# Mutating a helical minibinder against a Xenopus DUF4939 protein

The starting design was a 72-residue minibinder that laid two helices against a DUF4939 domain-containing protein from Xenopus tropicalis.

Target: MDAEGASASSASPEIVLKNLLQRLREQETKQDQIVQCLQGLAVRLDSLQQQPPKIPFPEKFSGDRSKFFAFKEACKLYLSFLPRSFPTETAKVNFVITLLLGDPQVWAFTLGRELFGY

Starting design: SDEDEGMSILDMFLDFVGNPSYETLEAVKKIKKKLGGDSEDAEAAIKAAKKKIAKKGIKKMKPKILKKMKKQ

Predicted starting complex, target first:
Amino acid sequence: MDAEGASASSASPEIVLKNLLQRLREQETKQDQIVQCLQGLAVRLDSLQQQPPKIPFPEKFSGDRSKFFAFKEACKLYLSFLPRSFPTETAKVNFVITLLLGDPQVWAFTLGRELFGY
Amino acid sequence: SDEDEGMSILDMFLDFVGNPSYETLEAVKKIKKKLGGDSEDAEAAIKAAKKKIAKKGIKKMKPKILKKMKKQ
Repeated sequence: MDAEGASASSASPEIVLKNLLQRLREQETKQDQIVQCLQGLAVRLDSLQQQPPKIPFPEKFSGDRSKFFAFKEACKLYLSFLPRSFPTETAKVNFVITLLLGDPQVWAFTLGRELFGY
Repeated sequence: SDEDEGMSILDMFLDFVGNPSYETLEAVKKIKKKLGGDSEDAEAAIKAAKKKIAKKGIKKMKPKILKKMKKQ
């Protein structure tokens, strides 16, 4: 299709059909490449949803002062293993709130509402 | 960290949820002694005292955390 492409487009139905078929084949190839890319992305996404090696989940905290240090350290350890899941201090605080029971839960929810507007 | 300015928002929040427990226990003990441990009046007074303790702690902690959030 070098210097002679212009004559082929106006005169011969057979050459026009060949060009259309070539474009369809190129489009099909591009579609296959996109599908392969999406399949690879789906595999990578599924791998990210798999649980990492088990990390001890922090025990919930109900305000027992003798257990506070252990709770604090367990939260910090767990969060340190999952930096992509908890990229901000707000995300870390919201995680801690889900582990609170009783009075600490009420206190934390009240403060969180004033800080984060929920 | 050895300085308050070095504490993370997470550290400040964790200290908040852990520190009111002693004051709460002391208030509950005093109310139960005064009003009887099982009375509806004692339960109401305990709930009010817990709410007051939490409000005091939030009043202290909220501006510290907001200040740290502005720096980030």

On the binder's first helix, L10, F13, L14 and V17 met a largely nonpolar target surface including F71, L79, V93, V96 and L100, while F16 and P20 rested against target W107. The second helix ran along target T110, L111, L115 and F116. Binder D11, D15, K50 and K62 formed salt bridges with target K76, K72, D103 and E114, respectively.

All structures and outcomes here were predicted by computation, and none was measured in an experiment.

## Step 1: I9E

I9E ranked worse than the starting design, which remained the incumbent. I9 had leaned on target E89 and made a backbone hydrogen bond to it. The variant could not be placed reliably, so repulsion between the glutamates is only a plausible explanation.

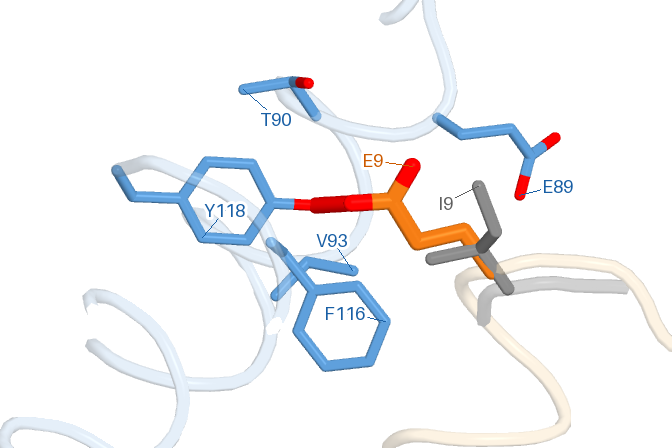
I9E near target E89 and V93, with the old side chain gray, the new one orange and target residues blue. Throughout, dashed lines are the polar contacts of just the one model drawn; a bond that most other predictions lack is treated as absent in the text.

## Step 2: F16I

F16I was predicted to impair binding and was dropped. F16 had lain against target W107 and L111, and the variant's binding mode was uncertain. A shorter, branched side chain may cover the tryptophan less well than an aromatic ring.

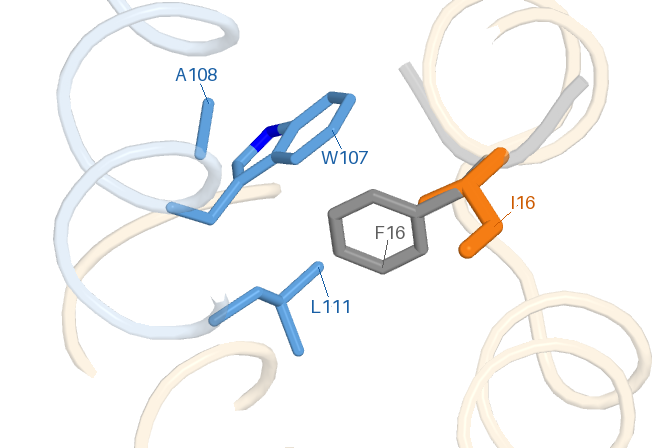
F16I beside target W107, A108 and L111.

## Step 3: P20L

P20L came out far ahead in the prediction and became the incumbent. Leucine kept proline's contact with target W107. Binder F13 gained target L100 and binder V17 gained target F68, while binder A54 left W107. Proline lacks the amide hydrogen used in helical hydrogen bonding, so replacing it probably helped the first helix settle against the target.

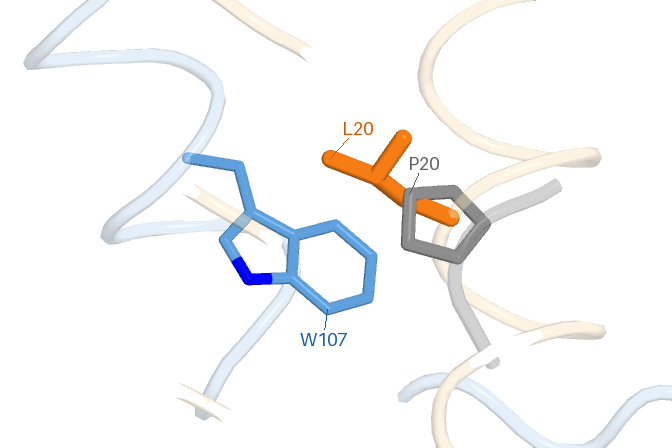
P20L next to target W107.

## Step 4: S8N/M69V

S8N/M69V ranked level with the incumbent and was not kept. In a binder loop, N8 lay against target E89, which serine had only grazed. V69 lost methionine's contact with target F116, while binder K62 reached target L115. These changes may have been minor or may have cancelled out.

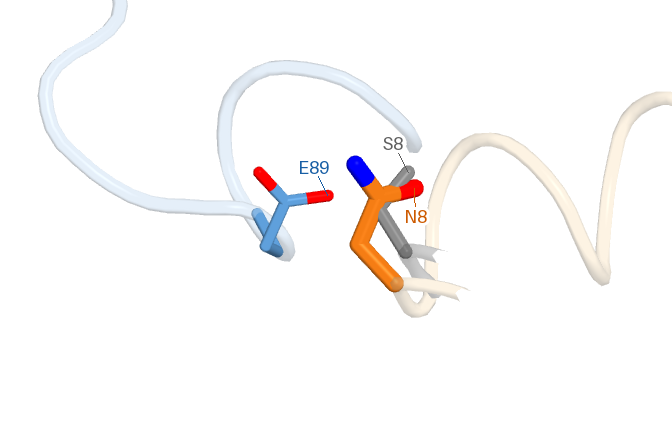
S8N beside target E89.

## Step 5: I9R/V17Y

I9R/V17Y was a far poorer predicted binder and was discarded. R9 retained target E89 and added F116. Y17 kept valine's contacts with target F61 and L100 but exchanged F68 for P104 and A108. Among other shifts, binder F13 lost target V96 and binder I58 lost target T110. The bulky tyrosine may have displaced neighboring side chains, although its effect was not separated from the arginine's.

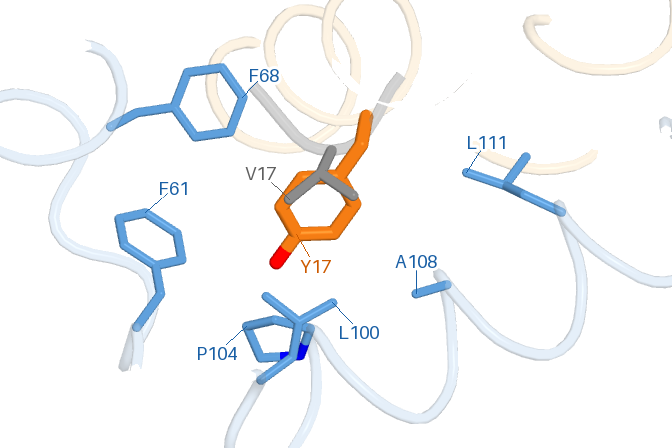
V17Y among target F61, F68, L100, P104 and A108.

## Step 6: L10S/I65M

L10S/I65M ranked far worse, leaving the incumbent in place. L10 had contacted target L79 and K92, with a backbone hydrogen bond to E89, and binder I65 had met target L115. No dependable arrangement emerged for the variant. Small, polar serine would give up leucine's nonpolar coverage, but either mutation could have contributed.

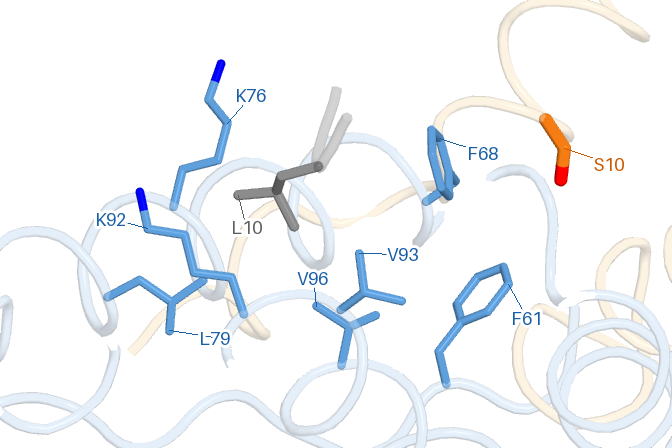
L10S, with the variant overlaid on the earlier design's pose, near target L79, K92 and V93.

## Step 7: I58Y

I58Y was computed to be about neutral and was not adopted. Tyrosine preserved isoleucine's contacts with target T110 and L111 and added W107, while binder F13 lost target L100. The site apparently had room for a ring without any net benefit from it.

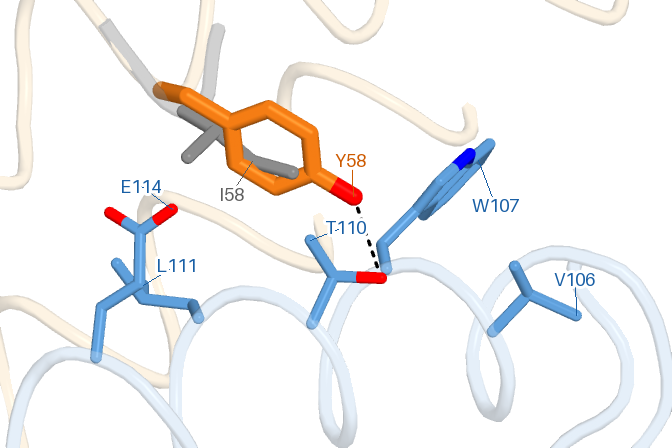
I58Y against target W107, T110 and L111.

## Step 8: V17A/K62G

V17A/K62G came out far behind in the prediction and was rejected. Where valine had engaged target F61, F68 and L100, alanine only brushed F68 and W107. G62 gave up the salt bridge to target E114, and glycine also tends to destabilize helices. Either loss could have outweighed the new contacts of binder A54 and M69 with target W107 and L115.

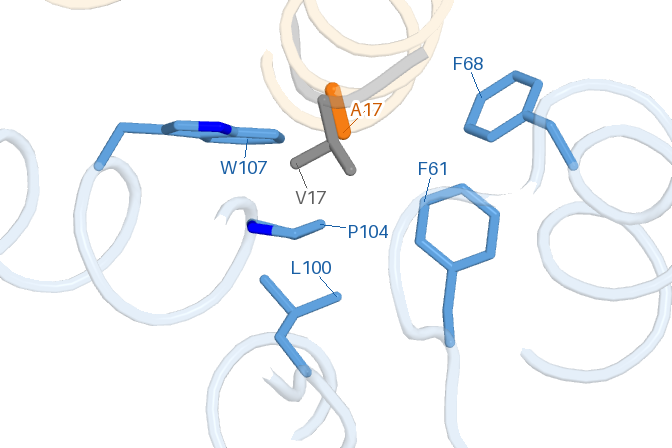
V17A near target F61, F68, L100 and W107.

## Step 9: L14F/S21T

L14F/S21T was predicted to improve binding, and both mutations joined P20L in the incumbent. L14 had touched target K72 and K76; F14 kept these and extended to F68, F71, C75 and V96. Binder position 21 stayed on target W107 while trading F61 for G63 and R65. Binder L10 shifted from target L79 to V93, and binder D15 lost its salt bridge. Fuller occupation of the hydrophobic pocket by F14 is a reasonable explanation, but neither mutation was tested alone.

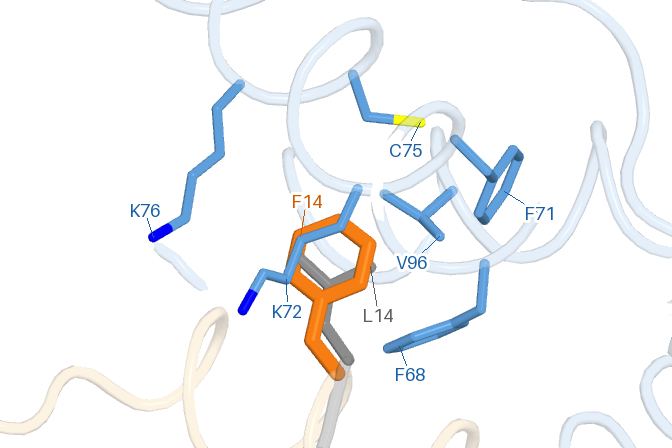
L14F among target F68, F71, K72, C75, K76 and V96.

## Step 10: F16H/L20V

F16H/L20V ranked worse than the new incumbent and was set aside. The more polar histidine made only glancing contact with target W107 and L111, where phenylalanine had rested. V20 still met W107, but binder F13 lost target L100. The result agreed with step 2 in suggesting a preference for F16, though valine's lower helix propensity could also have mattered.

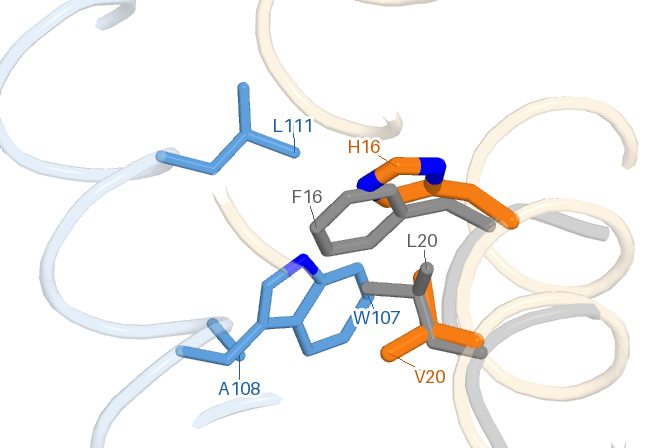
F16H and L20V beside target W107, A108 and L111.

## Step 11: I9A/L20I

I9A/L20I was computed to be unfavorable and was dropped. A9 kept contact with target E89 and formed a backbone hydrogen bond to it. I20 remained on target W107, joined by binder A54. The contacts did not explain the decline.

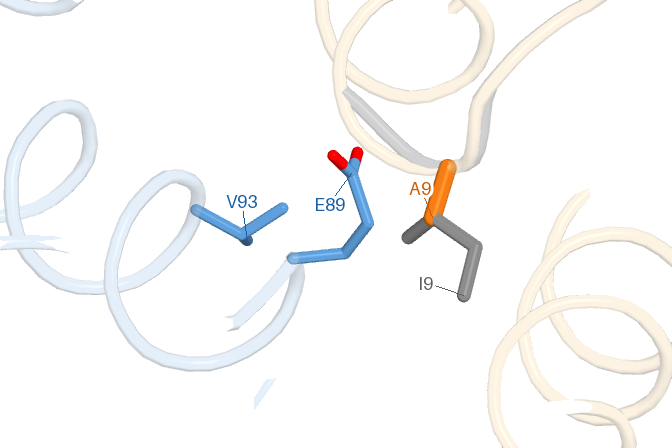
I9A near target E89 and V93.

## Step 12: V17L/M61F

V17L/M61F left the ranking essentially unchanged, so the incumbent stood. L17 kept target F68 and swapped target F61 for L100. The binder's new F61 settled on target L111, which methionine had scarcely reached, and binder K62 hydrogen-bonded to the backbone of target E114. Binder F13 and F16 lost target A108 and L111, respectively, perhaps offsetting those gains.

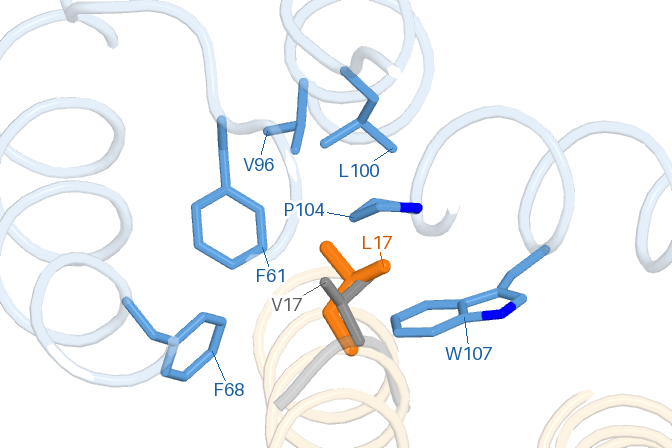
V17L among target F61, F68 and L100.

## Step 13: K29E

K29E ranked about the same and was not retained. Neither lysine nor glutamate made a persistent target contact, which probably explains why the charge reversal was tolerated.

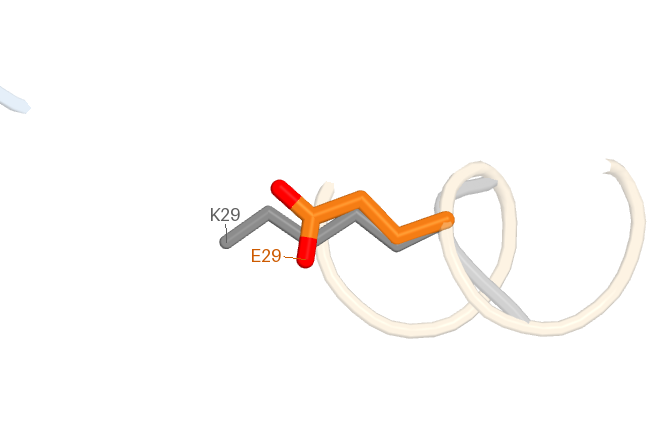
K29E, with no target residue close enough to be drawn.

## Step 14: T24I

T24I came out roughly even in the prediction and was not kept. Threonine had skimmed target D103 and W107, whereas isoleucine sat against W107. Binder T21 lost that tryptophan and binder K50 lost its packing against target D103, suggesting that contact had merely been redistributed.

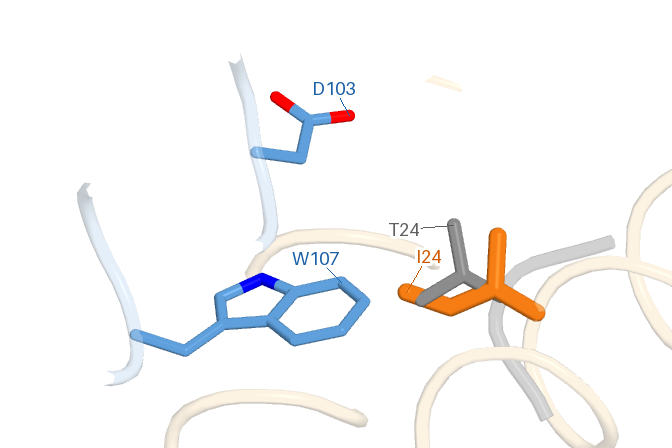
T24I beside target D103 and W107.

## Step 15: D15Q/L25E

D15Q/L25E was a comparable predicted binder, and the incumbent stayed. Binder position 15 had no lasting target contact before or after. E25 kept leucine's contact with target R65 and added a salt bridge to it, but also approached target D64, whose like charge may have cancelled the benefit.

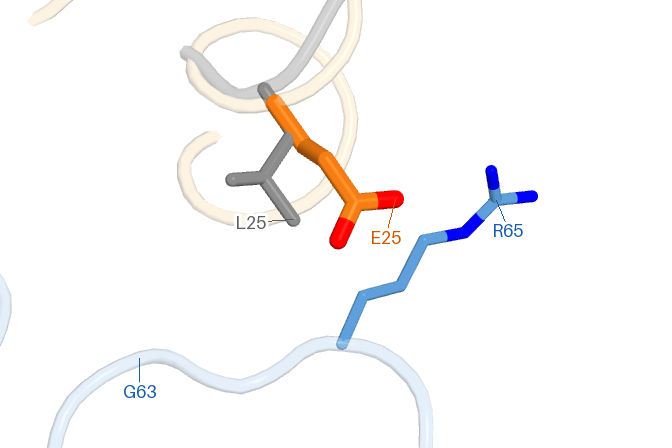
L25E near target G63 and R65.

## Step 16: V17L/I58D

V17L/I58D was computed to be strongly unfavorable and was rejected. L17 again met target F68 and L100, while D58 nearly lost isoleucine's contacts with target T110 and L111, and binder T21 left target W107. Since V17L had been tolerated alongside M61F, I58D was the likelier cause. A short, charged side chain is a poor match for this largely nonpolar patch.

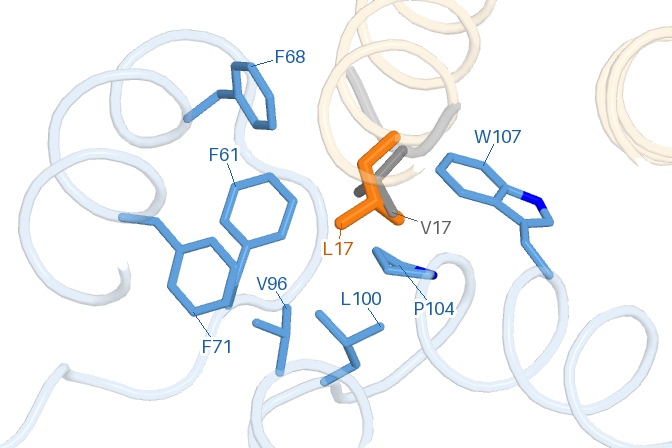
V17L surrounded by target F61, F68, V96 and L100.

## The final design: L14F/P20L/S21T

The best design carried L14F/P20L/S21T. It ranked far better than the start, and its interface was predicted with confidence.

Final sequence: SDEDEGMSILDMFFDFVGNLTYETLEAVKKIKKKLGGDSEDAEAAIKAAKKKIAKKGIKKMKPKILKKMKKQ

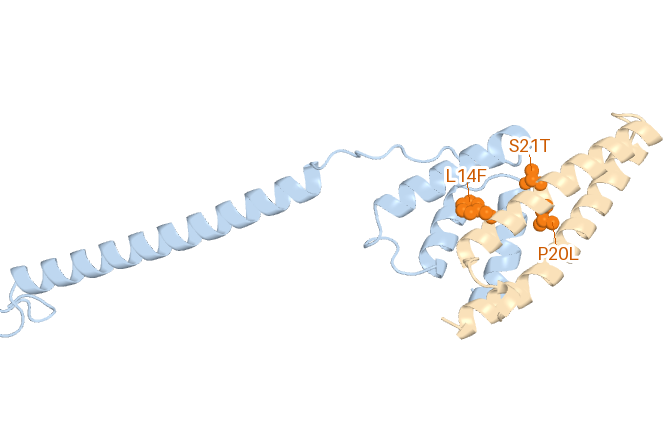
The final complex, with the target pale blue, the binder pale orange and the side chains changed by L14F/P20L/S21T as orange spheres.

## What this target wants from a binder

The predictions favored a hydrophobic face on the binder's first helix: L10 against target K92 and V93, F13 across V96, I97 and L111, and F14, introduced together with T21, in the pocket around target F68 and F71. Target W107 was best served by binder F16 and a helix-friendly leucine at position 20. Medium aliphatic side chains suited binder positions 9 and 17.

On the second helix, position 58 accepted isoleucine or tyrosine, and I65, L66 and M69 covered target L115 and F116. Binder D11, K50 and K62 retained salt bridges with target K76, D103 and E114. Extra contacts at binder positions 24 and 25 brought no clear predicted gain.

The predictions argued directly against glutamate at binder position 9, isoleucine at 16 and proline at 20. With less certainty, because the mutations came in pairs, they also disfavored very small or bulky residues at 17, polar replacements at 10 and 16, aspartate at 58 and glycine at 62.